Substitutions in a minibinder against an Imm33-like domain-containing protein

The target is a bacterial Imm33-like domain-containing protein, or possibly one domain of it.

Target sequence: MTQPVLLGASRSIIDGSAEWPIHGLRHRAEGQTSGWYVWSGELSDADDFFQPWHHEHFLEQWPELAHLLDLPPGSRFLVAPGHEDHWEDPALLDV

Starting binder: GKYKLTLYARFRNEKGTSRFSGVAVVFPADGDKLYLPLEAEKLEEIDADAIRKAFAKVNFSPDDLLVESVLSLVRLAAEIYGREGRILVKVTLQ

Computed backbone of the complex, before any changes:
Amino acid sequence: MTQPVLLGASRSIIDGSAEWPIHGLRHRAEGQTSGWYVWSGELSDADDFFQPWHHEHFLEQWPELAHLLDLPPGSRFLVAPGHEDHWEDPALLDV
Amino acid sequence: GKYKLTLYARFRNEKGTSRFSGVAVVFPADGDKLYLPLEAEKLEEIDADAIRKAFAKVNFSPDDLLVESVLSLVRLAAEIYGREGRILVKVTLQ
């Protein structure tokens, strides 16, 4: 039986108002989370900056980013029209 | 200035080579913002001609000031952040 998989997304990602570029980073998966965090604009450490969101809903709203969720823990990405970049950041695995 | 420019860039330093990957967000005075992807195997390959070719790919005809402004922004970002490698940079010029 599969359990829902969650990621963290900023409000603008969830409500569809996000402007490019869109960023992502992936920590180790834990419990029901994949370790992904996706946002637009300035990254914030506010407790409510990221909200939990189902992978399924993210894929429905952001199908152009779906392939990026296959990247392993420790990955980061940045995407804008005509531009896609991703790289490894091992420090993400120490959290 | 006449243009607002924001550059998102990553510099990759591998054995003396400074590879560049980025996107400039250009805010013209009288139009929608424009996303200008820039990629080079060597940073010094980002010159005025390369920038004009990048604008051509997005069907935009830049004036000389815009080309020089984008070039200056790339060079400034490289001077400040280029040694660090794989660092994502956000720099705004107005």

Every structure and effect on binding described here came from computation rather than experiment.

1. The first trial made I87P in a binder loop, where Ile87 had no stable contact with the target. The predicted result was stronger binding, so this variant became the current lead. The new proline only grazed the target's Trp87. Proline restricts the backbone and may have steadied the neighbouring binder Leu88, which lay against the target's Leu78 and Trp87.

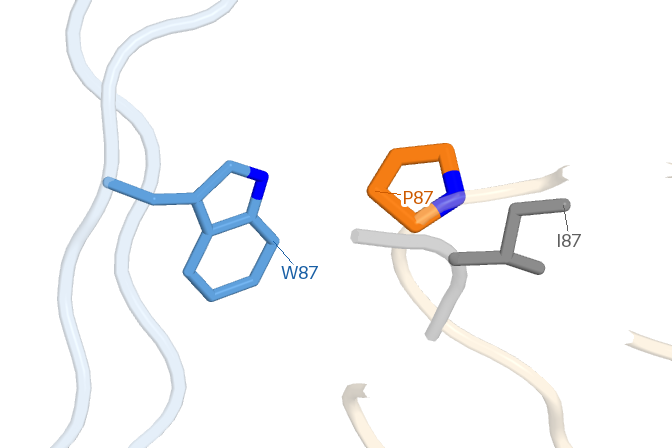
I87P near the target's Trp87, with the old side chain in gray, the new one in orange and the target in blue. Only one of the repeated predictions is pictured each time, with dashes for its possible hydrogen bonds; the text counts only contacts that most of the models share.

2. V25T changed a valine in the binder's second strand that brushed the target's Pro21. With it present, the modelled hold on the target stayed about the same, and the current lead was kept. Threonine, similar in shape but more polar, made no lasting contact, suggesting that the light touch had contributed little.

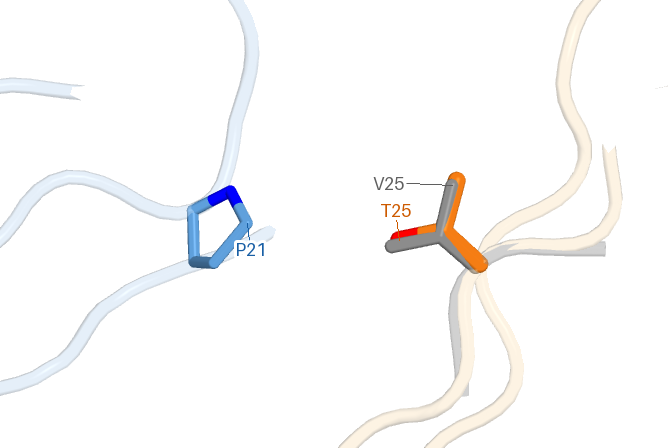
V25T beside the target's Pro21.

3. This trial paired Y8H with V23S. In the binder's first strand, Tyr8 had rested on the target's Pro21, His23 and Leu78, while Val23 in the second strand had rested on the target's Ala80 and His83. Carrying both, the binder was predicted to bind far worse than the current lead, and they were dropped. No reliable pose emerged. Both substitutions put smaller, more polar side chains against largely nonpolar surface, which probably weakened packing, but their separate effects were unknown.

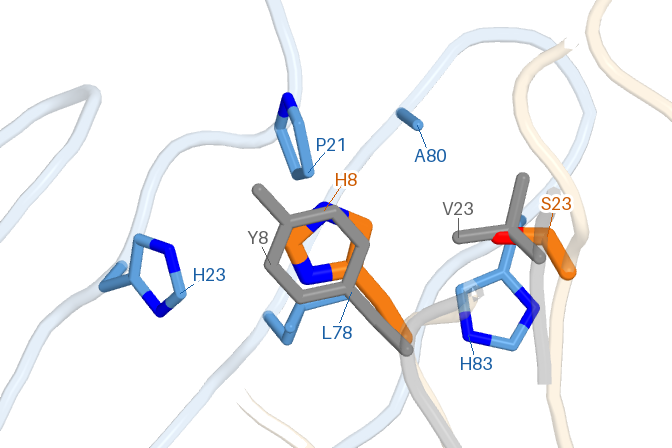
Y8H and V23S laid onto the earlier pose, with the target's Pro21, His23, Leu78, Ala80 and His83.

4. G22N and K33R came together. Binder Gly22, in the second strand, had formed a backbone hydrogen bond to the target's His83, and loop residue Lys33 had a salt bridge to the target's Glu19. In the modelled complex, the variant bound far less favorably than the current lead and was discarded. It could not be placed with confidence. Arginine preserves the positive charge, so crowding from a new side chain at position 22 was a plausible explanation, though neither substitution was tested alone.

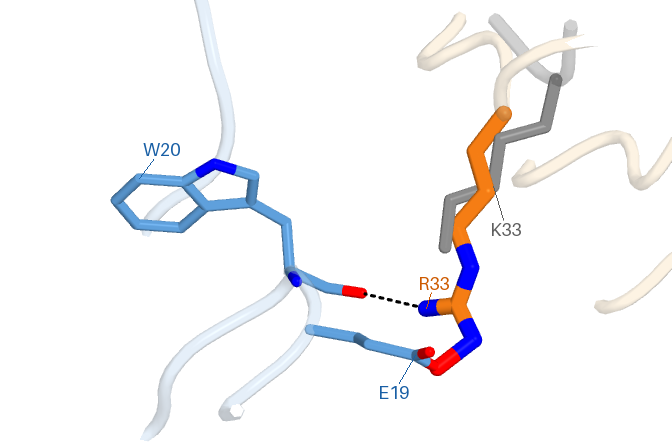
K33R near the target's Glu19 and Trp20.

5. R10M replaced an arginine in the binder's first strand that lay against the target's Asp85 and Trp87 and formed a salt bridge with that aspartate. The bottom line was much poorer predicted binding, so Arg10 stayed. The variant had no dependable pose. Methionine is long and can pack against an aromatic ring, but it has no charge to offer an aspartate, which suggested that length alone was insufficient.

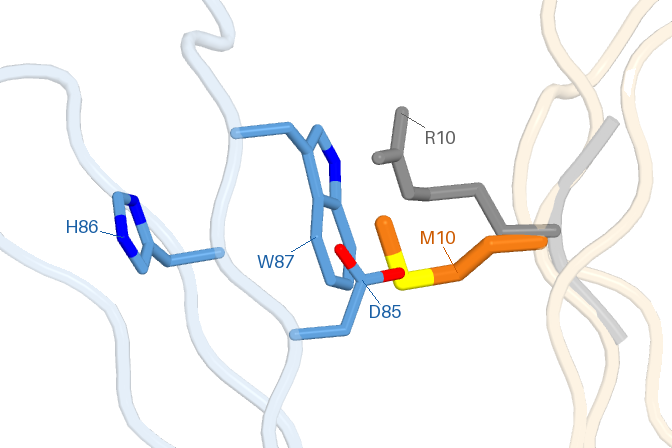
R10M laid onto the earlier pose, with the target's Asp85, His86 and Trp87.

6. The binder was next changed by L73A, in its second helix, where the leucine had no steady contact with the target. What followed was a predicted gain in binding, and the variant became the current lead. Ala73 did not reach the target either, so contacts could not explain the gain. Alanine suits helices, and an indirect effect on the fold was possible.

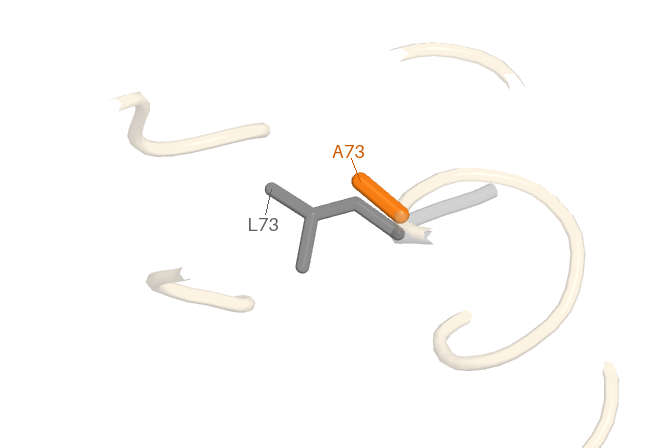
L73A, with no target residue close enough to draw.

7. P37M and E39F both altered the binder's third strand. Pro37 had sat against the target's Gly82 and His83, and Glu39 had just reached the same histidine. With both in place, the predicted grip loosened greatly, and the pair was rejected. No trustworthy pose was found. A compact proline can nestle against a glycine-containing turn, and two bulky hydrophobic replacements may not have fitted there. Either could have been responsible.

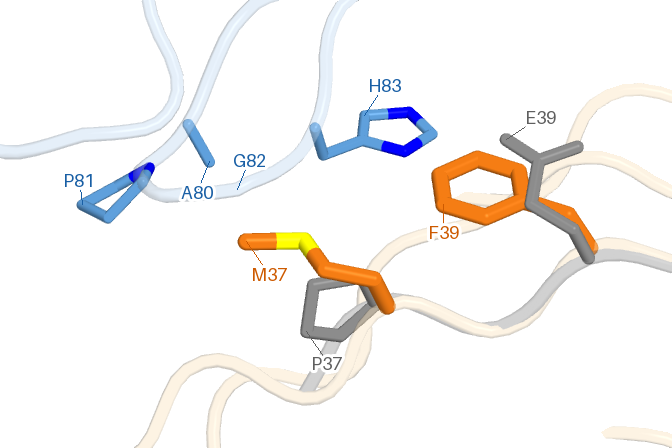
P37M and E39F laid onto the earlier pose, with the target's Ala80, Pro81, Gly82 and His83.

8. D32E lengthened an acidic residue in a binder loop that had no regular contact with the target. Carrying it, the binder was expected to bind much like the current lead, which was retained. Glu32 also stayed clear of the target, and keeping the same charge presumably left little changed.

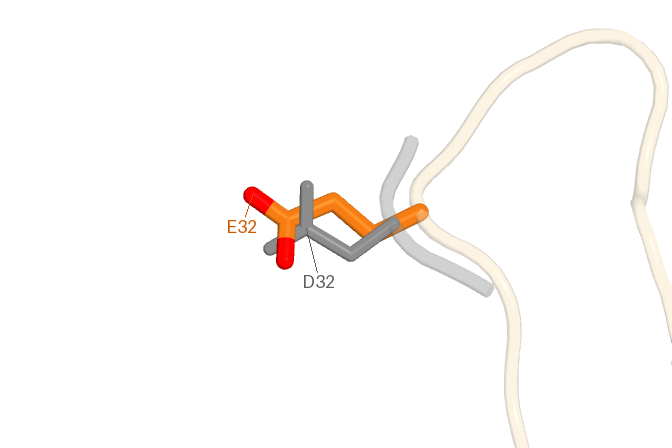
D32E, with no target residue near enough to show.

9. R10A shortened the binder arginine that paired with the target's Asp85 and leaned on its Trp87. In the computed complex, this variant bound far less favorably than the current lead and was set aside. Ala10 still touched the tryptophan, but the salt bridge was gone and the interface shifted. Binder Tyr8 left the target's Leu78 and met its Gly41, binder Gly22 lost its hydrogen bond to the target's His83, and binder Pro37 lost the target's Gly82. Binder Arg12 now packed against the target's Trp87 and binder Ser21 hydrogen-bonded to its Asp85, without making up the loss. Together with R10M, this suggested that the charged arginine anchored the whole arrangement.

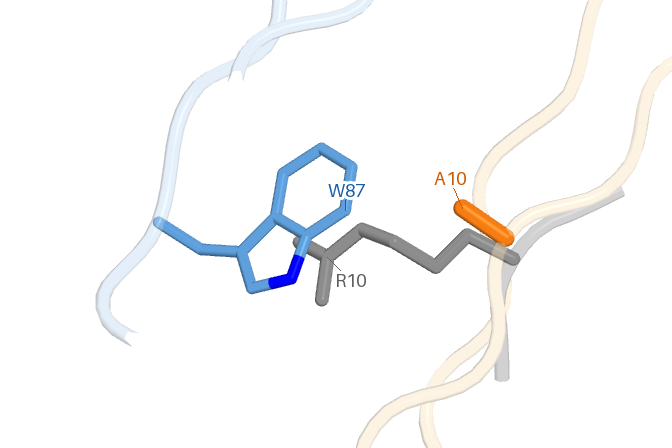
R10A near the target's Trp87, with the old binder laid onto the new pose.

10. This trial combined F27E, in the binder's second strand, with Q94N at its C-terminus. Neither original residue had a persistent target contact. The net result was improved predicted binding, and both were carried forward in the current lead. The replacements made no steady contacts either, leaving the gain unexplained by the interface and the credit impossible to divide.

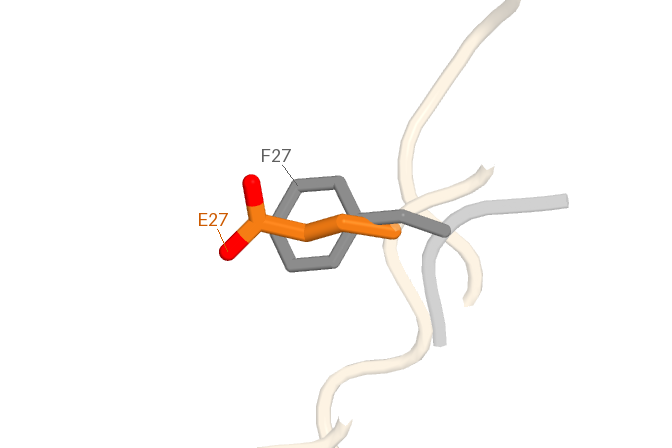
F27E, with no target residue within drawing range.

11. L5V changed a leucine in the binder's first strand that made no stable contact with the target. Predicted binding was essentially unchanged, so the substitution was not kept. Val5 likewise stayed off the target. Valine is hydrophobic and well suited to strands, which probably made it an easy replacement.

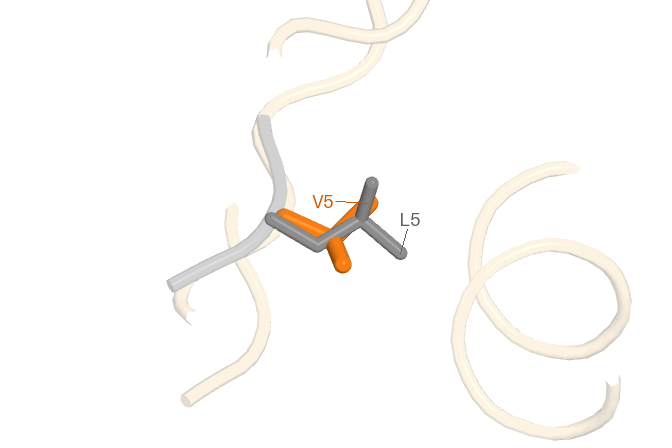
L5V, with no target residue close enough to draw.

12. D32E was tried again, now on the current lead containing F27E and Q94N, where binder Asp32 still had no steady target contact. With the glutamate present, the computed hold stayed about level, and Asp32 was retained. Glu32 again formed no contact, consistent with this loop position accepting either acid.

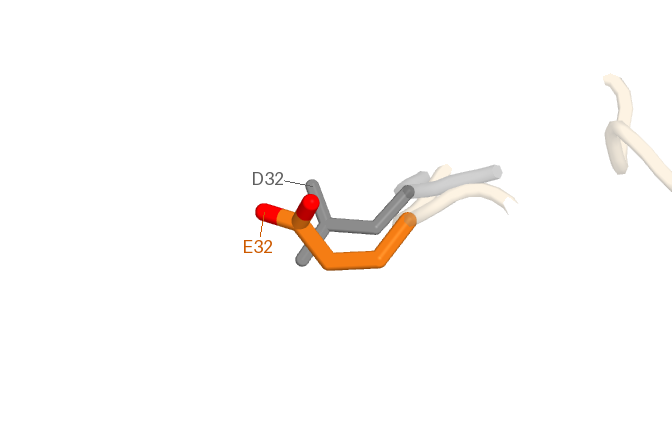
D32E in the updated binder, with no target residue near enough to show.

13. S21N and P28K both fell in the binder's second strand. Ser21 had lightly touched the target's His83 and Asp85, while Pro28 had no lasting contact. Carrying the pair, the binder was predicted to bind about as well as the current lead, which stayed in place. Asn21 packed against the target's Asp85 and hydrogen-bonded to it, and Lys28 made no steady contact. The new bond may have merely replaced bonds to water, as often happens with exposed polar groups.

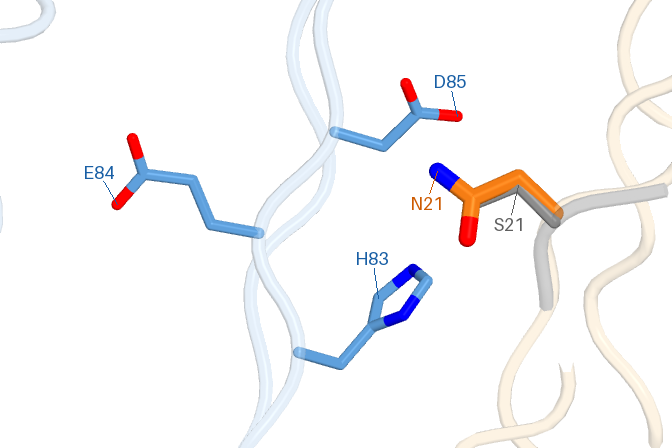
S21N beside the target's His83, Glu84 and Asp85.

14. Y8E was combined with E39D. Binder Tyr8 had covered the target's Pro21, His23 and Leu78, and binder Glu39 had skimmed the target's His83. In the model, the variant bound less favorably than the current lead and was dropped. Glu8 kept the target's Pro21 and hydrogen-bonded to its His23, but no longer reached its Leu78, while Asp39 had no steady contact. Binder Val25 gained packing on the target's Pro21, but binder Leu88 also lost the target's Leu78. As in trial 3, losing the tyrosine's broad ring was a likely cost, although a second substitution again prevented firm attribution.

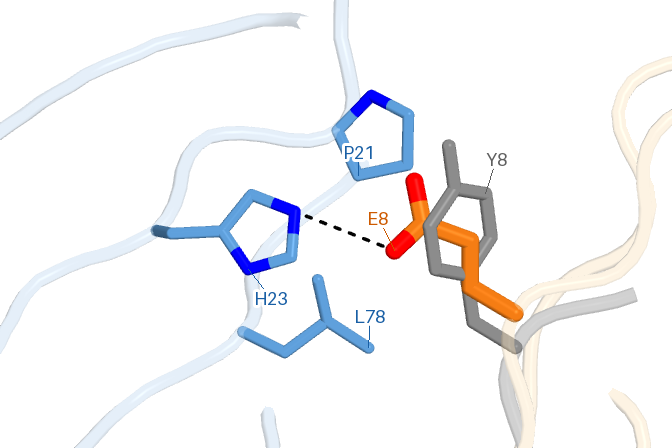
Y8E beside the target's Pro21, His23 and Leu78.

15. K33E reversed the charge of the binder loop lysine that paired with the target's Glu19. The upshot was poorer predicted binding, so Lys33 stayed. Glu33 sat close to that same target glutamate, and exchanging attraction for repulsion most likely explained the loss.

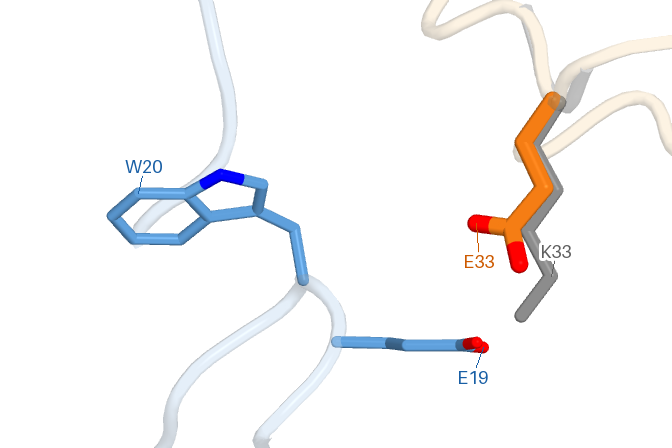
K33E near the target's Glu19 and Trp20.

16. The binder was changed by K90Y in its fourth strand, where the lysine had formed a salt bridge with the target's Glu42. Predicted binding weakened, and the substitution was rejected. Tyr90 rested against the target's His23 instead, but that packing apparently did not repay the lost charge pair.

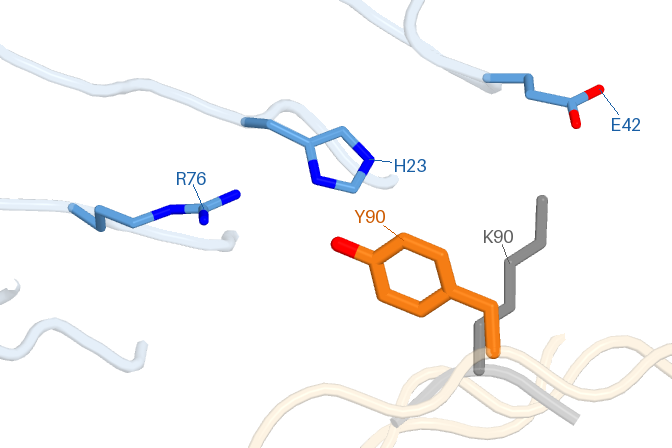
K90Y among the target's His23, Glu42 and Arg76.

17. L36V altered a leucine in the binder's third strand with no steady target contact. With valine there, the expected hold was about the same, and the current lead stood. Val36 made no contact either. Side chains alternate sides along a strand, so this one probably pointed away from the surface that binder Tyr35 and Pro37 presented to the target.

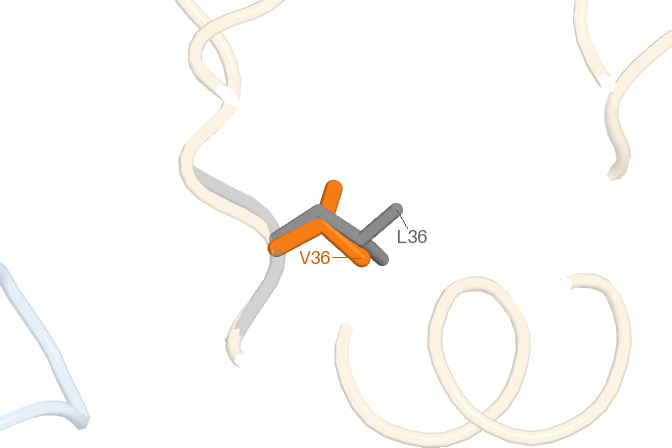
L36V, with no target residue within drawing range.

18. S21N returned, paired with L65E in the binder's second helix. Ser21 had grazed the target's His83 and Asp85, and Leu65 had no stable contact. Carrying both, the binder matched the current lead fairly closely in predicted binding, and neither was adopted. Asn21 again packed against and hydrogen-bonded to the target's Asp85, Glu65 stayed off the target, and binder Leu88 lost its packing on the target's Leu78. In both pairings, then, the extra hydrogen bond came with no net gain.

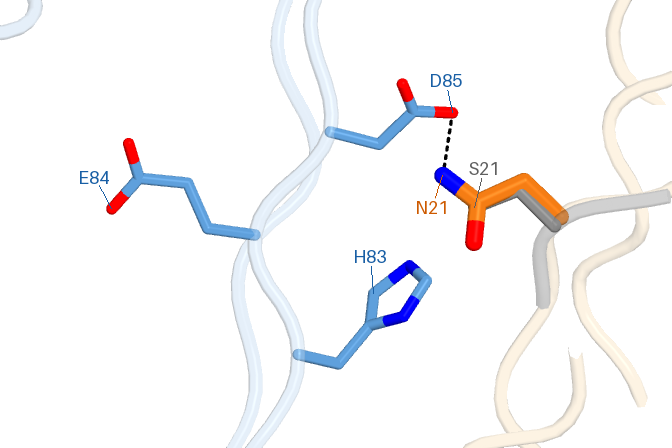
S21N in this pairing, near the target's His83, Glu84 and Asp85.

The best design was the one from trial 10, carrying F27E, L73A, I87P and Q94N. It was predicted to bind far better than the starting binder, with a confidently modelled interface.

Final binder: GKYKLTLYARFRNEKGTSRFSGVAVVEPADGDKLYLPLEAEKLEEIDADAIRKAFAKVNFSPDDLLVESVLSAVRLAAEIYGREGRPLVKVTLN

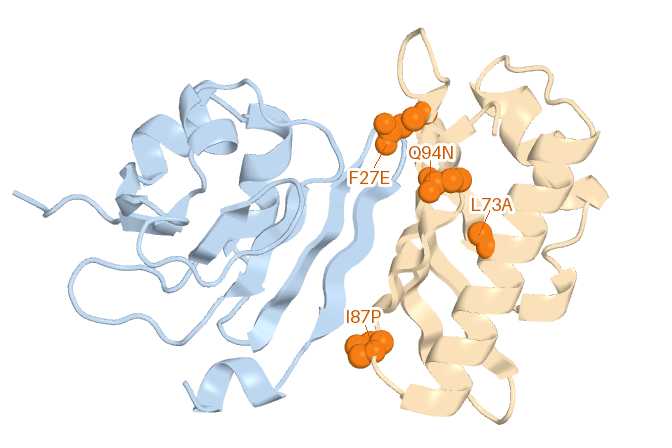
The whole final complex, with the target in pale blue, the binder in pale orange and side chains that differ from the start as orange spheres.

For this target, the predictions favored a binder sheet with positive charges facing three acidic target residues: Arg10 to the target's Asp85, Lys33 to its Glu19 and Lys90 to its Glu42. Single substitutions supported each, and replacing Arg10, which also leaned on the target's Trp87, cost the most.

They also favored keeping the close packing, with a broad aromatic at binder position 8 over the target's Pro21, His23 and Leu78, a small hydrophobe at 23 against its Ala80 and His83, glycine at 22 for a close backbone approach to its His83, and compact proline at 37 against its Gly82 and His83. That evidence came only from paired substitutions. Binder Tyr35, on the target's Trp20 and Pro81, and binder Leu88, on its Leu78 and Trp87, completed the interface but were never varied.

The predictions argued against removing or reversing those positive charges and, less certainly, against making the packing residues polar or adding bulk near the target's Gly82 and His83. The modelled gains all came at positions with little or no target contact, so the favored approach was to preserve this binding face and explore the scaffold around it.